Edits to a minibinder against a Paracholeplasma GNAT family N-acetyltransferase

Target, a GNAT family N-acetyltransferase from Paracholeplasma: MERIVTKRLVLRALKPSDAAAMFDYAKTDEVGPQAGWTPHKSVEESANILNYMIRTNEVWGITTRDNDTLIGTIGLHKDEDEKSTFRSLGYVLHPAYHGQGLMTEAVKALIVYAFEQTNIDIIGCGHFTDNIASQRVIEKCGFIYQKNIEKDFNLFGFKVRKTCAEYEITIDMYKENKLLWQQH

Starting minibinder, 69 residues: GLPPSLRLDPASAREIERQLREVYADKPDLPIRVEAEPGALVINIDGFEWVPEKAADALLLVRRIRDAR

In silico complex, binder last:
Amino acid sequence: MERIVTKRLVLRALKPSDAAAMFDYAKTDEVGPQAGWTPHKSVEESANILNYMIRTNEVWGITTRDNDTLIGTIGLHKDEDEKSTFRSLGYVLHPAYHGQGLMTEAVKALIVYAFEQTNIDIIGCGHFTDNIASQRVIEKCGFIYQKNIEKDFNLFGFKVRKTCAEYEITIDMYKENKLLWQQH
Amino acid sequence: GLPPSLRLDPASAREIERQLREVYADKPDLPIRVEAEPGALVINIDGFEWVPEKAADALLLVRRIRDAR
């Protein structure tokens, strides 16, 4: 897992000792439901999910530069075709760190890594249509809207249906984009 | 006698809504609406919609949300 350093953040490999910090944000109703999952009930639940993330090797832990305590996760998830160059972007951040541009900073850094250091050529991302904060992050990162789709989620043991806005950014769009923050 | 049972009716919808507002007392502006429809209760919380077709499932949903908070 490549370590990625930004102005304010470190994206690093997850480790088993992150479980308590993960539970601290994953237990709240301010994180999981907007990402399609039920708040975690225990540190043991967080540890099990964390171990799965470590095994898949698709997810970075997010920390600040001066504190190695986990404050979120960001990942590039493979689809069913192992040879595919498409990845699905997913991320969450501890509520105390919302509203500071940190997720936009993390996502931009991961996009640069993906298109410059790997064979990925398309990144997809989505948000619930009523999730304005996530919409702003995705749009600031240069993703282009594609379509709305209906998805089913399990929240609190029951099915709920949500409309999700789906977006993509391609390596060609990345190369053609002349945003001041971009480096080639 | 048989105990009163929760039904798929407007009175039961109002009671479920009251319980949910109690669970979310720390968020008084959170949109919560519960309505009775033929064969179901429609529960909307902050844009998430559940449509239990049994009143007992509506109560179970409330309990699970309460337990997660």
């Amino acid at each position: 897992m490549e370590r990625i350093v930004t102005k304010r953040l470190v994206l690093r490999a997850l480790k088993p000792s992150d479980a308590a910090a993960m539970f601290d944000y994953a237990k709240t109703d301010e994180v999981g439901p907007q990402a399609g999952w039920t708040p975690h009930k225990s540190v043991e639940e967080s540890a099990n999910i964390l171990n799965y993330m470590i095994r898949t090797n698709e997810v970075w832990g997010i920390t600040t530069r001066d504190n190695d305590t986990l404050i979120g996760t960001i990942g590039l998830h493979k689809d069913e075709d192992e040879k595919s160059t498409f990845r699905s972007l997913g991320y969450v951040l501890h509520p105390a760190y919302h509203g500071q541009g940190l997720m936009t900073e993390a996502v931009k850094a991961l996009i640069v890594y993906a298109f410059e250091q790997t064979n990925i050529d398309i990144i997809g991302c989505g948000h619930f249509t009523d999730n304005i904060a996530s919409q702003r992050v995705i749009e600031k990162c240069g993703f282009i809207y594609q379509k709305n789709i209906e998805k089913d989620f399990n929240l609190f043991g029951f099915k709920v249906r949500k409309t999700c806005a789906e977006y993509e950014i391609t390596i060609d769009m990345y190369k053609e984009n002349k945003l001041l923050w971009q480096q080639h | 006698g048989l105990p009163p049972s929760l039904r798929l009716d407007p009175a039961s919808a109002r009671e479920i809504e009251r319980q949910l507002r109690e669970v979310y007392a720390d968020k008084p502006d959170l949109p919560i609406r519960v309505e009775a429809e033929p064969g179901a209760l429609v529960i909307n919380i902050d844009g998430f919609e559940w449509v239990p077709e049994k009143a007992a499932d509506a109560l179970l949903l409330v309990r699970r949300i309460r337990d997660a908070r």

The site centres on a hydrophobic stretch of the target, where Leu155, Phe158 and Val160 lie in strands flanking a loop that carries Phe156. From the binder's third strand, Phe48 lies against target Pro33, Gln34, Phe128, Leu155, Val160 and Lys162, while Trp50 meets target Leu155, Phe156 and Phe158. The binder's second helix also covers these last two rings, and its Lys27 and Arg69 form salt bridges with target Asp29. All structures and binding changes described here are computed, and none is confirmed by measurement.

Upon the binder edits L2K and R64N, the complex is predicted to form more readily than with the starting design. Loop position 2 has no stable contact with either side chain. In the second helix, Asn64 rests on target Phe156 and hydrogen bonds to its backbone, as arginine does, while binder Trp50 loses its packing against target Leu155. These contacts do not explain the gain. Both edits are carried forward, and this mutant becomes the running best.

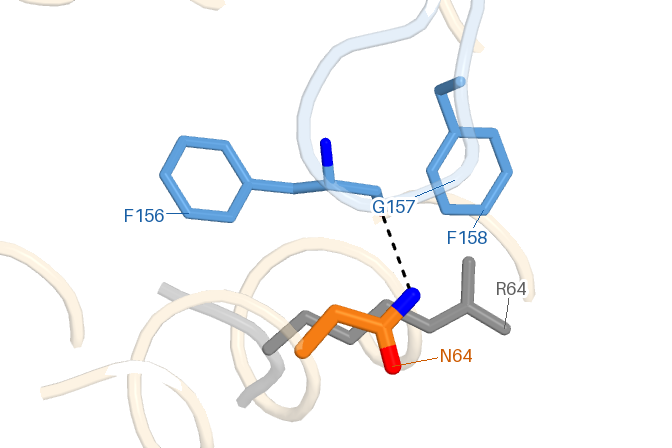
R64N beside target Phe156, Gly157 and Phe158, with the old side chain gray, the new one orange and target residues blue. Each close-up shows one of several predicted models, with close polar atoms joined by dashes; the text follows the consensus of the predictions, so the two can differ.

Per the model, binding after L6D, K54S and A68H moves upward relative to the running best. Loop positions 6 and 54 make no lasting contact before or after. In the second helix, Ala68 touches only target Phe156, whereas His68 also reaches Thr38 and Lys41, and binder Trp50 regains its packing with target Leu155. The wider reach of histidine is a plausible cause, although it is not tested alone. All three edits are kept.

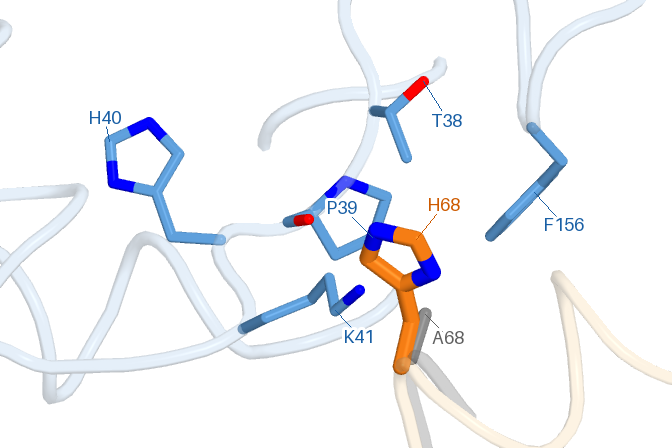
A68H with target Thr38, Pro39, His40, Lys41 and Phe156.

Mutant P52L shows enhanced predicted binding. Pro52, in the third strand, has no settled contact, but leucine reaches target Phe158. The gain may come from covering more of that ring, and perhaps from restoring a backbone amide hydrogen to the strand. The edit joins the running best.

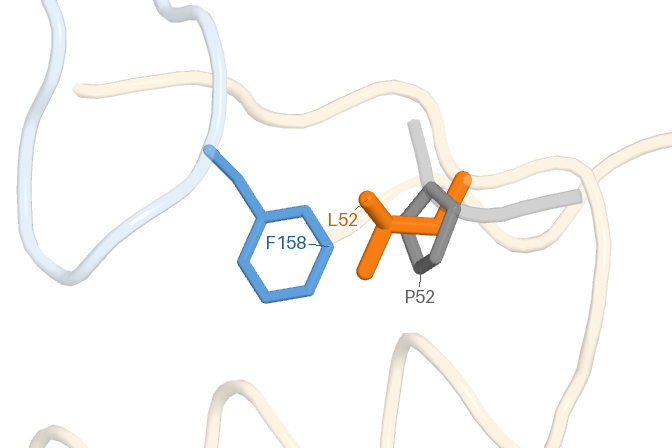
P52L with target Phe158.

Upon F48P, E49I and L61Y, the modelled complex forms far less readily. The edits replace the extensively packed Phe48, its lightly engaged strand neighbour Glu49, and helical Leu61, which lies on target Phe158. The mutant cannot be placed reliably, so its contacts are unknown. Proline would remove the aromatic ring and could distort the strand, but the other edits may share the blame. None is kept.

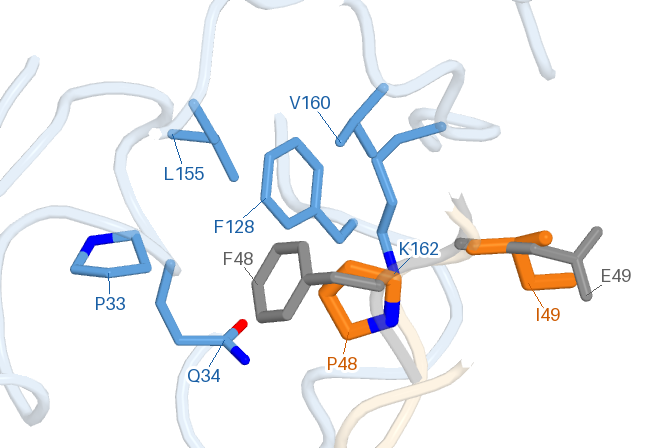
F48P and E49I overlaid on the earlier pose, near target Pro33, Phe128, Leu155 and Val160.

After P4E and H68A, computed binding moves downward, and the edits are dropped. Loop position 4 has no stable contact in either form. Ala68 keeps target Phe156 but gives up Thr38, Lys41 and the hydrogen bond that His68 makes to the Pro39 backbone in the running best. This supports the inference that histidine contributes to the earlier gain.

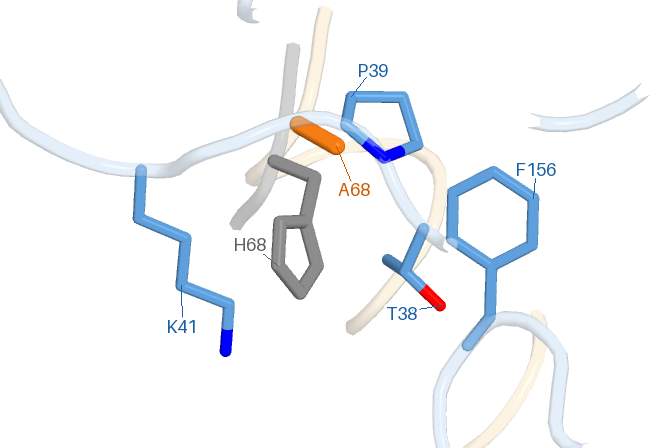
H68A with target Thr38, Pro39, Lys41 and Phe156.

Mutant N64R with H68A has diminished predicted binding and is set aside. Arg64 makes the same contacts with target Phe156 as asparagine, while Ala68 now touches only target Pro39. Elsewhere, binder Leu61 gains target Phe156, and binder Lys27 loses a salt bridge that the running best makes with target Glu30. Removing histidine could account for the decline, leaving the role of position 64 unresolved.

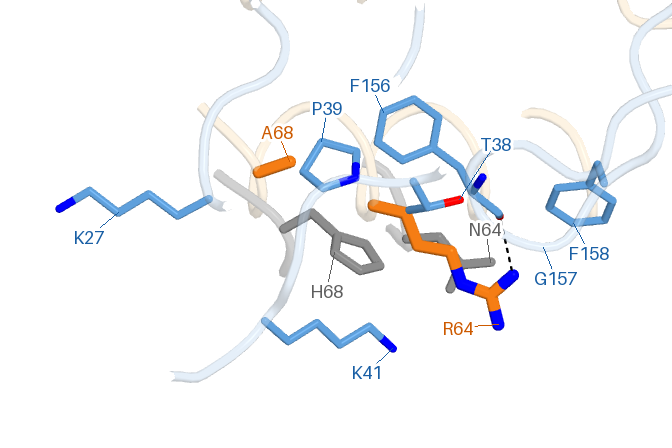
H68A and N64R with target Thr38, Pro39, Lys41, Phe156 and Phe158.

Upon L52G, the complex is expected to form far less readily, so leucine stays. The side chain covering target Phe158 is gone, and no dependable binding geometry emerges. Because proline is tolerated here without that contact, lost packing is probably only part of the reason. The flexibility of glycine may also loosen the third strand.

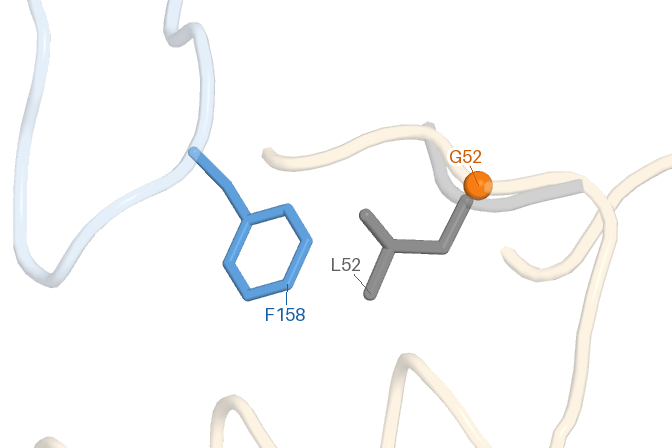
L52G overlaid on the earlier pose, with target Phe158.

Per the model, binding after E49Y and L61I moves sharply downward, and neither edit is retained. Beforehand, Glu49 only grazes target Lys159, Val160 and Arg161, and Leu61 sits against target Phe158. Afterwards the binder's placement is uncertain. Isoleucine is also hydrophobic, but its β-branch may fit the helix or the ring less well, an effect that cannot be separated from that of the tyrosine.

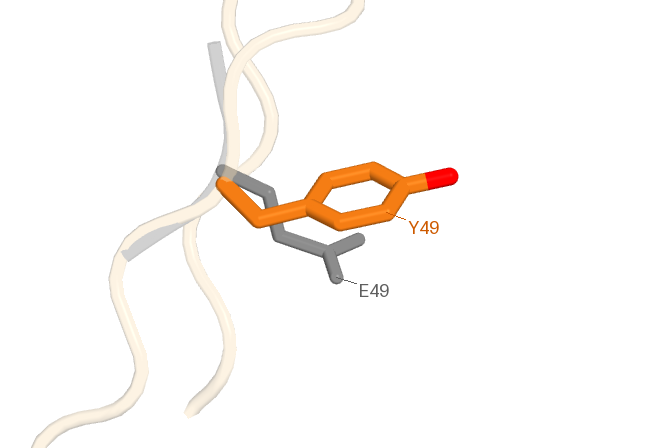
E49Y overlaid on the earlier pose, with no target residue near enough to draw.

For mutant D57V with I65R, predicted binding is greatly diminished. In the running best, these second-helix positions lie against target Phe158 and Phe156, respectively, but the mutant has no trustworthy pose. Arginine puts a charge where a hydrocarbon meets Phe156, and valine is a modest helix former, so either could be responsible. Both are discarded.

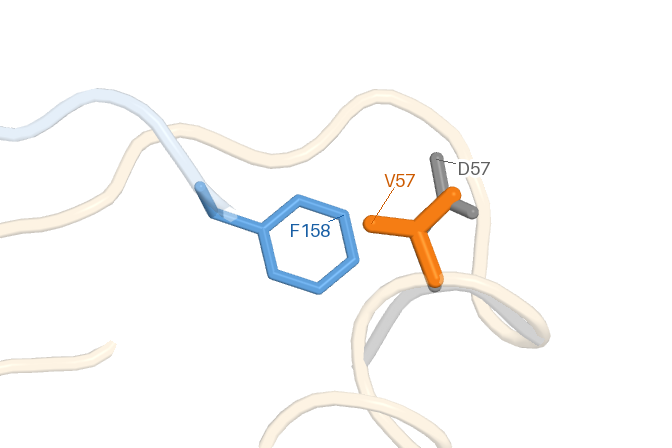
D57V overlaid on the earlier pose, with target Phe158.

Upon G47Y and F48T, the complex forms far less readily in the model, and the running best stands. Tyr47, in the loop before the third strand, preserves the backbone hydrogen bond to target Lys162 and adds contact with Asp130. Thr48 retains only target Val160 among the partners of phenylalanine. A small polar side chain probably leaves this largely hydrophobic pocket underfilled.

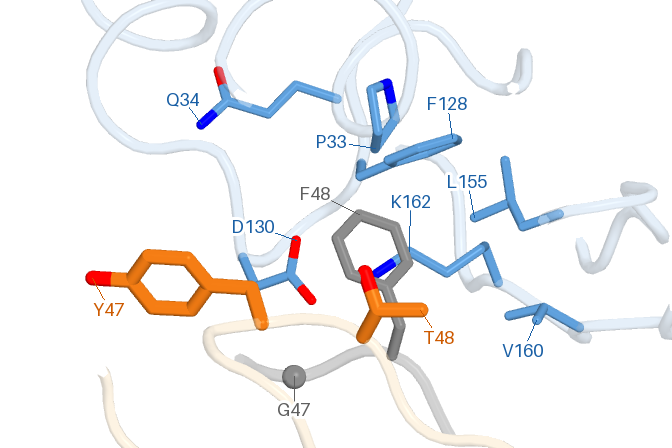
F48T and G47Y with target Pro33, Phe128, Asp130, Val160 and Lys162.

After W50Y, D57Y and H68W, computed binding moves steeply downward, and the edits are dropped. Tyr50 keeps target Phe158 and Val160 but loses Leu155 and Phe156, along with the hydrogen bond to the Leu155 backbone. Tyr57 still meets target Phe158. Trp68 trades target Thr38 for packing against target Lys27, Asp29 and Pro39, keeping its other contacts. The losses at position 50 or the added bulk on the helix may be at fault, and a broader footprint at 68 does not rescue the design.

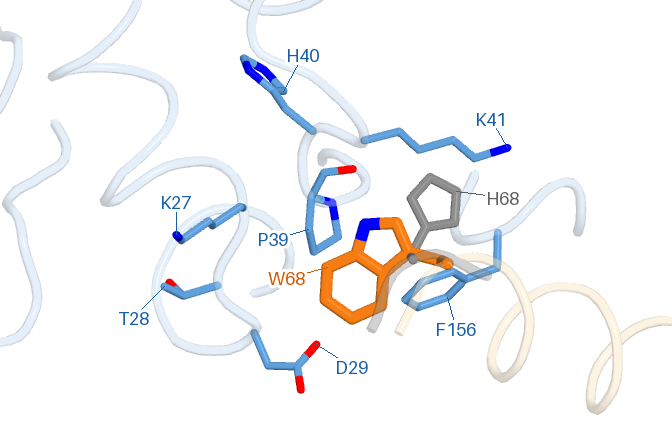
H68W with target Lys27, Asp29, Pro39, Lys41 and Phe156.

The mutant carrying W50M, D57N and L61Q has strongly diminished predicted binding and is not kept. All three original residues touch target Phe158, and their replacements yield no reliable complex. Removing the aromatic ring at 50 while making 61 polar plausibly erodes the hydrophobic surface around that phenylalanine.

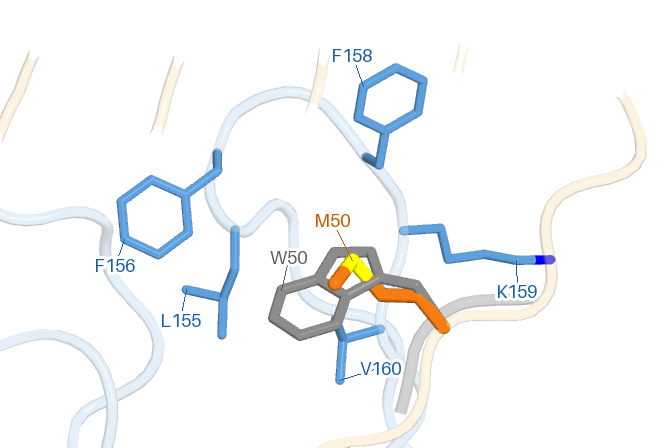
W50M overlaid on the earlier pose, with target Leu155, Phe156, Phe158 and Val160.

Upon G47D, N64L and H68Y, the complex is predicted to form far less readily. Asp47 keeps its backbone bond to target Lys162 but brings a negative charge close to target Asp130. Leu64 loses the hydrogen bond to target Phe156 and only brushes that residue and Phe158. Tyr68 packs as histidine does but lacks the bond to target Pro39, and the salt bridge from binder Lys27 to target Glu30 disappears. Repulsion and lost polar contacts may both contribute, and the mutant is set aside.

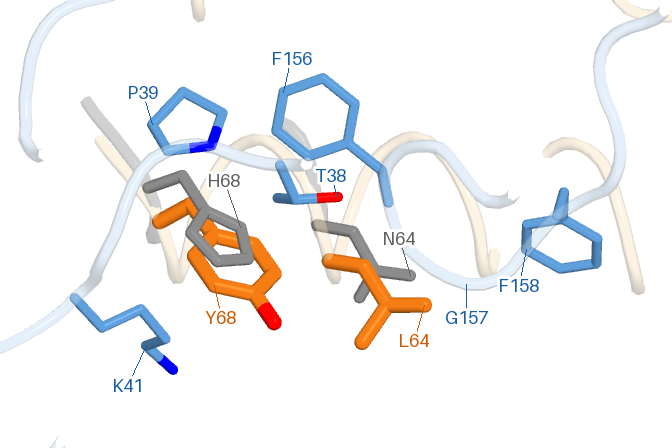
H68Y and N64L with target Thr38, Pro39, Lys41, Phe156 and Phe158.

Per the model, binding after W50F, L52I and L60M moves neither clearly up nor down, leaving the running best unchanged. Ile52 in the strand and Met60 in the second helix maintain contact with target Phe158. Phe50 holds target Leu155, Phe158 and Val160, although it loses Phe156 and the bond to the Leu155 backbone. That bond therefore seems dispensable when hydrophobic coverage remains, unless the other edits compensate.

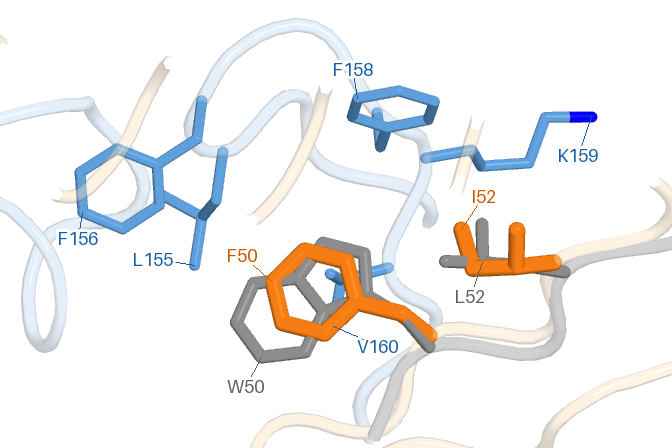
W50F and L52I with target Leu155, Phe156, Phe158 and Val160.

In the mutant with Y24L, F48V and E49N, modelled binding is greatly diminished, and no edit is kept. Position 24, in the first helix, skims target Asp29 before and after. Val48 contacts only target Val160, Asn49 keeps just a faint contact with that residue, and binder Lys27 loses its bridge to target Glu30. Valine is left with the same lone partner as threonine, suggesting that position 48 needs size as well as hydrophobicity.

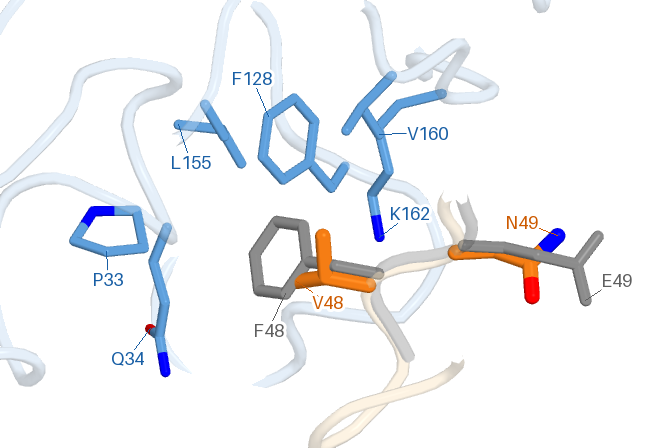
F48V and E49N with target Pro33, Gln34, Phe128, Leu155, Val160 and Lys162.

Upon E49V, the computed complex forms less readily, so glutamate stays. Both side chains only graze target Lys159, Val160 and Arg161, so the contacts do not explain the decline. Glutamate may offer longer-range attraction to the two basic residues, consistent with the poorer results of every mutant that removes its charge.

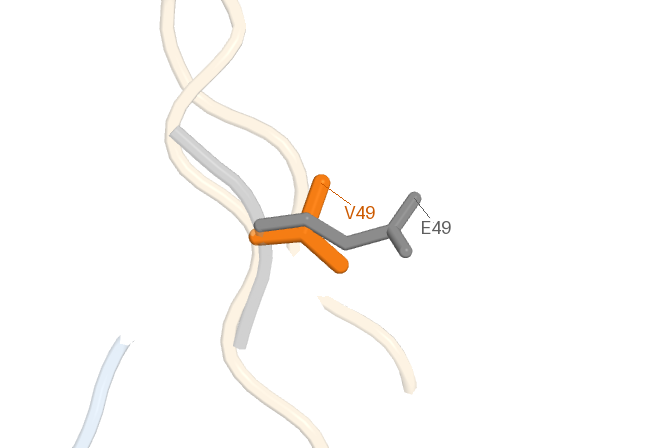
E49V, with no target residue near enough to draw.

After F48W, predicted binding moves downward, and phenylalanine is retained. Tryptophan loses target Gln34 but keeps Pro33, Phe128, Leu155, Val160 and Lys162. The pocket appears to admit the larger ring while matching the shape of phenylalanine better.

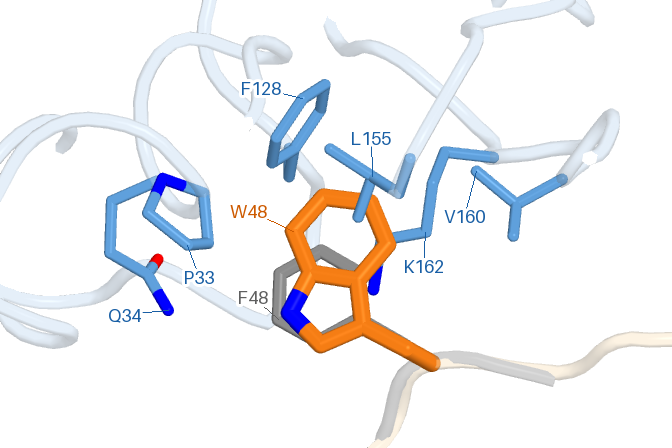
F48W with target Pro33, Gln34, Phe128, Leu155, Val160 and Lys162.

The best design overall carries L2K, L6D, P52L, K54S, R64N and A68H. It is predicted to bind far better than the starting design, with a confidently modelled interface.

Final sequence: GKPPSDRLDPASAREIERQLREVYADKPDLPIRVEAEPGALVINIDGFEWVLESAADALLLVRNIRDHR

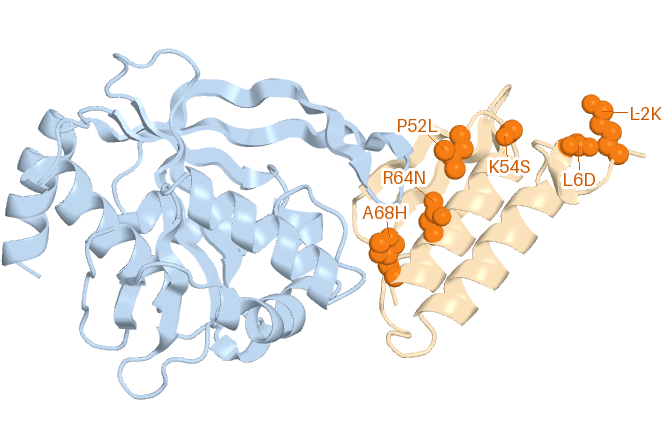
The final complex, with the target pale blue, the binder pale orange and side chains that differ from the start as orange spheres.

The predictions favor a binder that covers the target's hydrophobic stretch with a strand and a helix. On the strand, they prefer phenylalanine at 48, tryptophan or possibly phenylalanine at 50, and leucine or possibly isoleucine at 52, with glutamate at 49 near the target's basic residues. On the helix, Asp57, Leu60 and Leu61 meet target Phe158, and Asn64 and Ile65 meet target Phe156, although none of these is tested alone. At the edges, the favored design has His68 bonding to the backbone of target Pro39, Gly47 bonding to target Lys162, and binder Lys27 and Arg69 pairing with the acidic patch of target Asp29 and Glu30. The predictions argue against smaller residues or tryptophan at 48, loss of the charge at 49, glycine at 52 and alanine at 68. Less certainly, because the edits come in groups, they disfavor an acid beside target Asp130, bulkier rings at 68, and replacement of Leu61 or Ile65.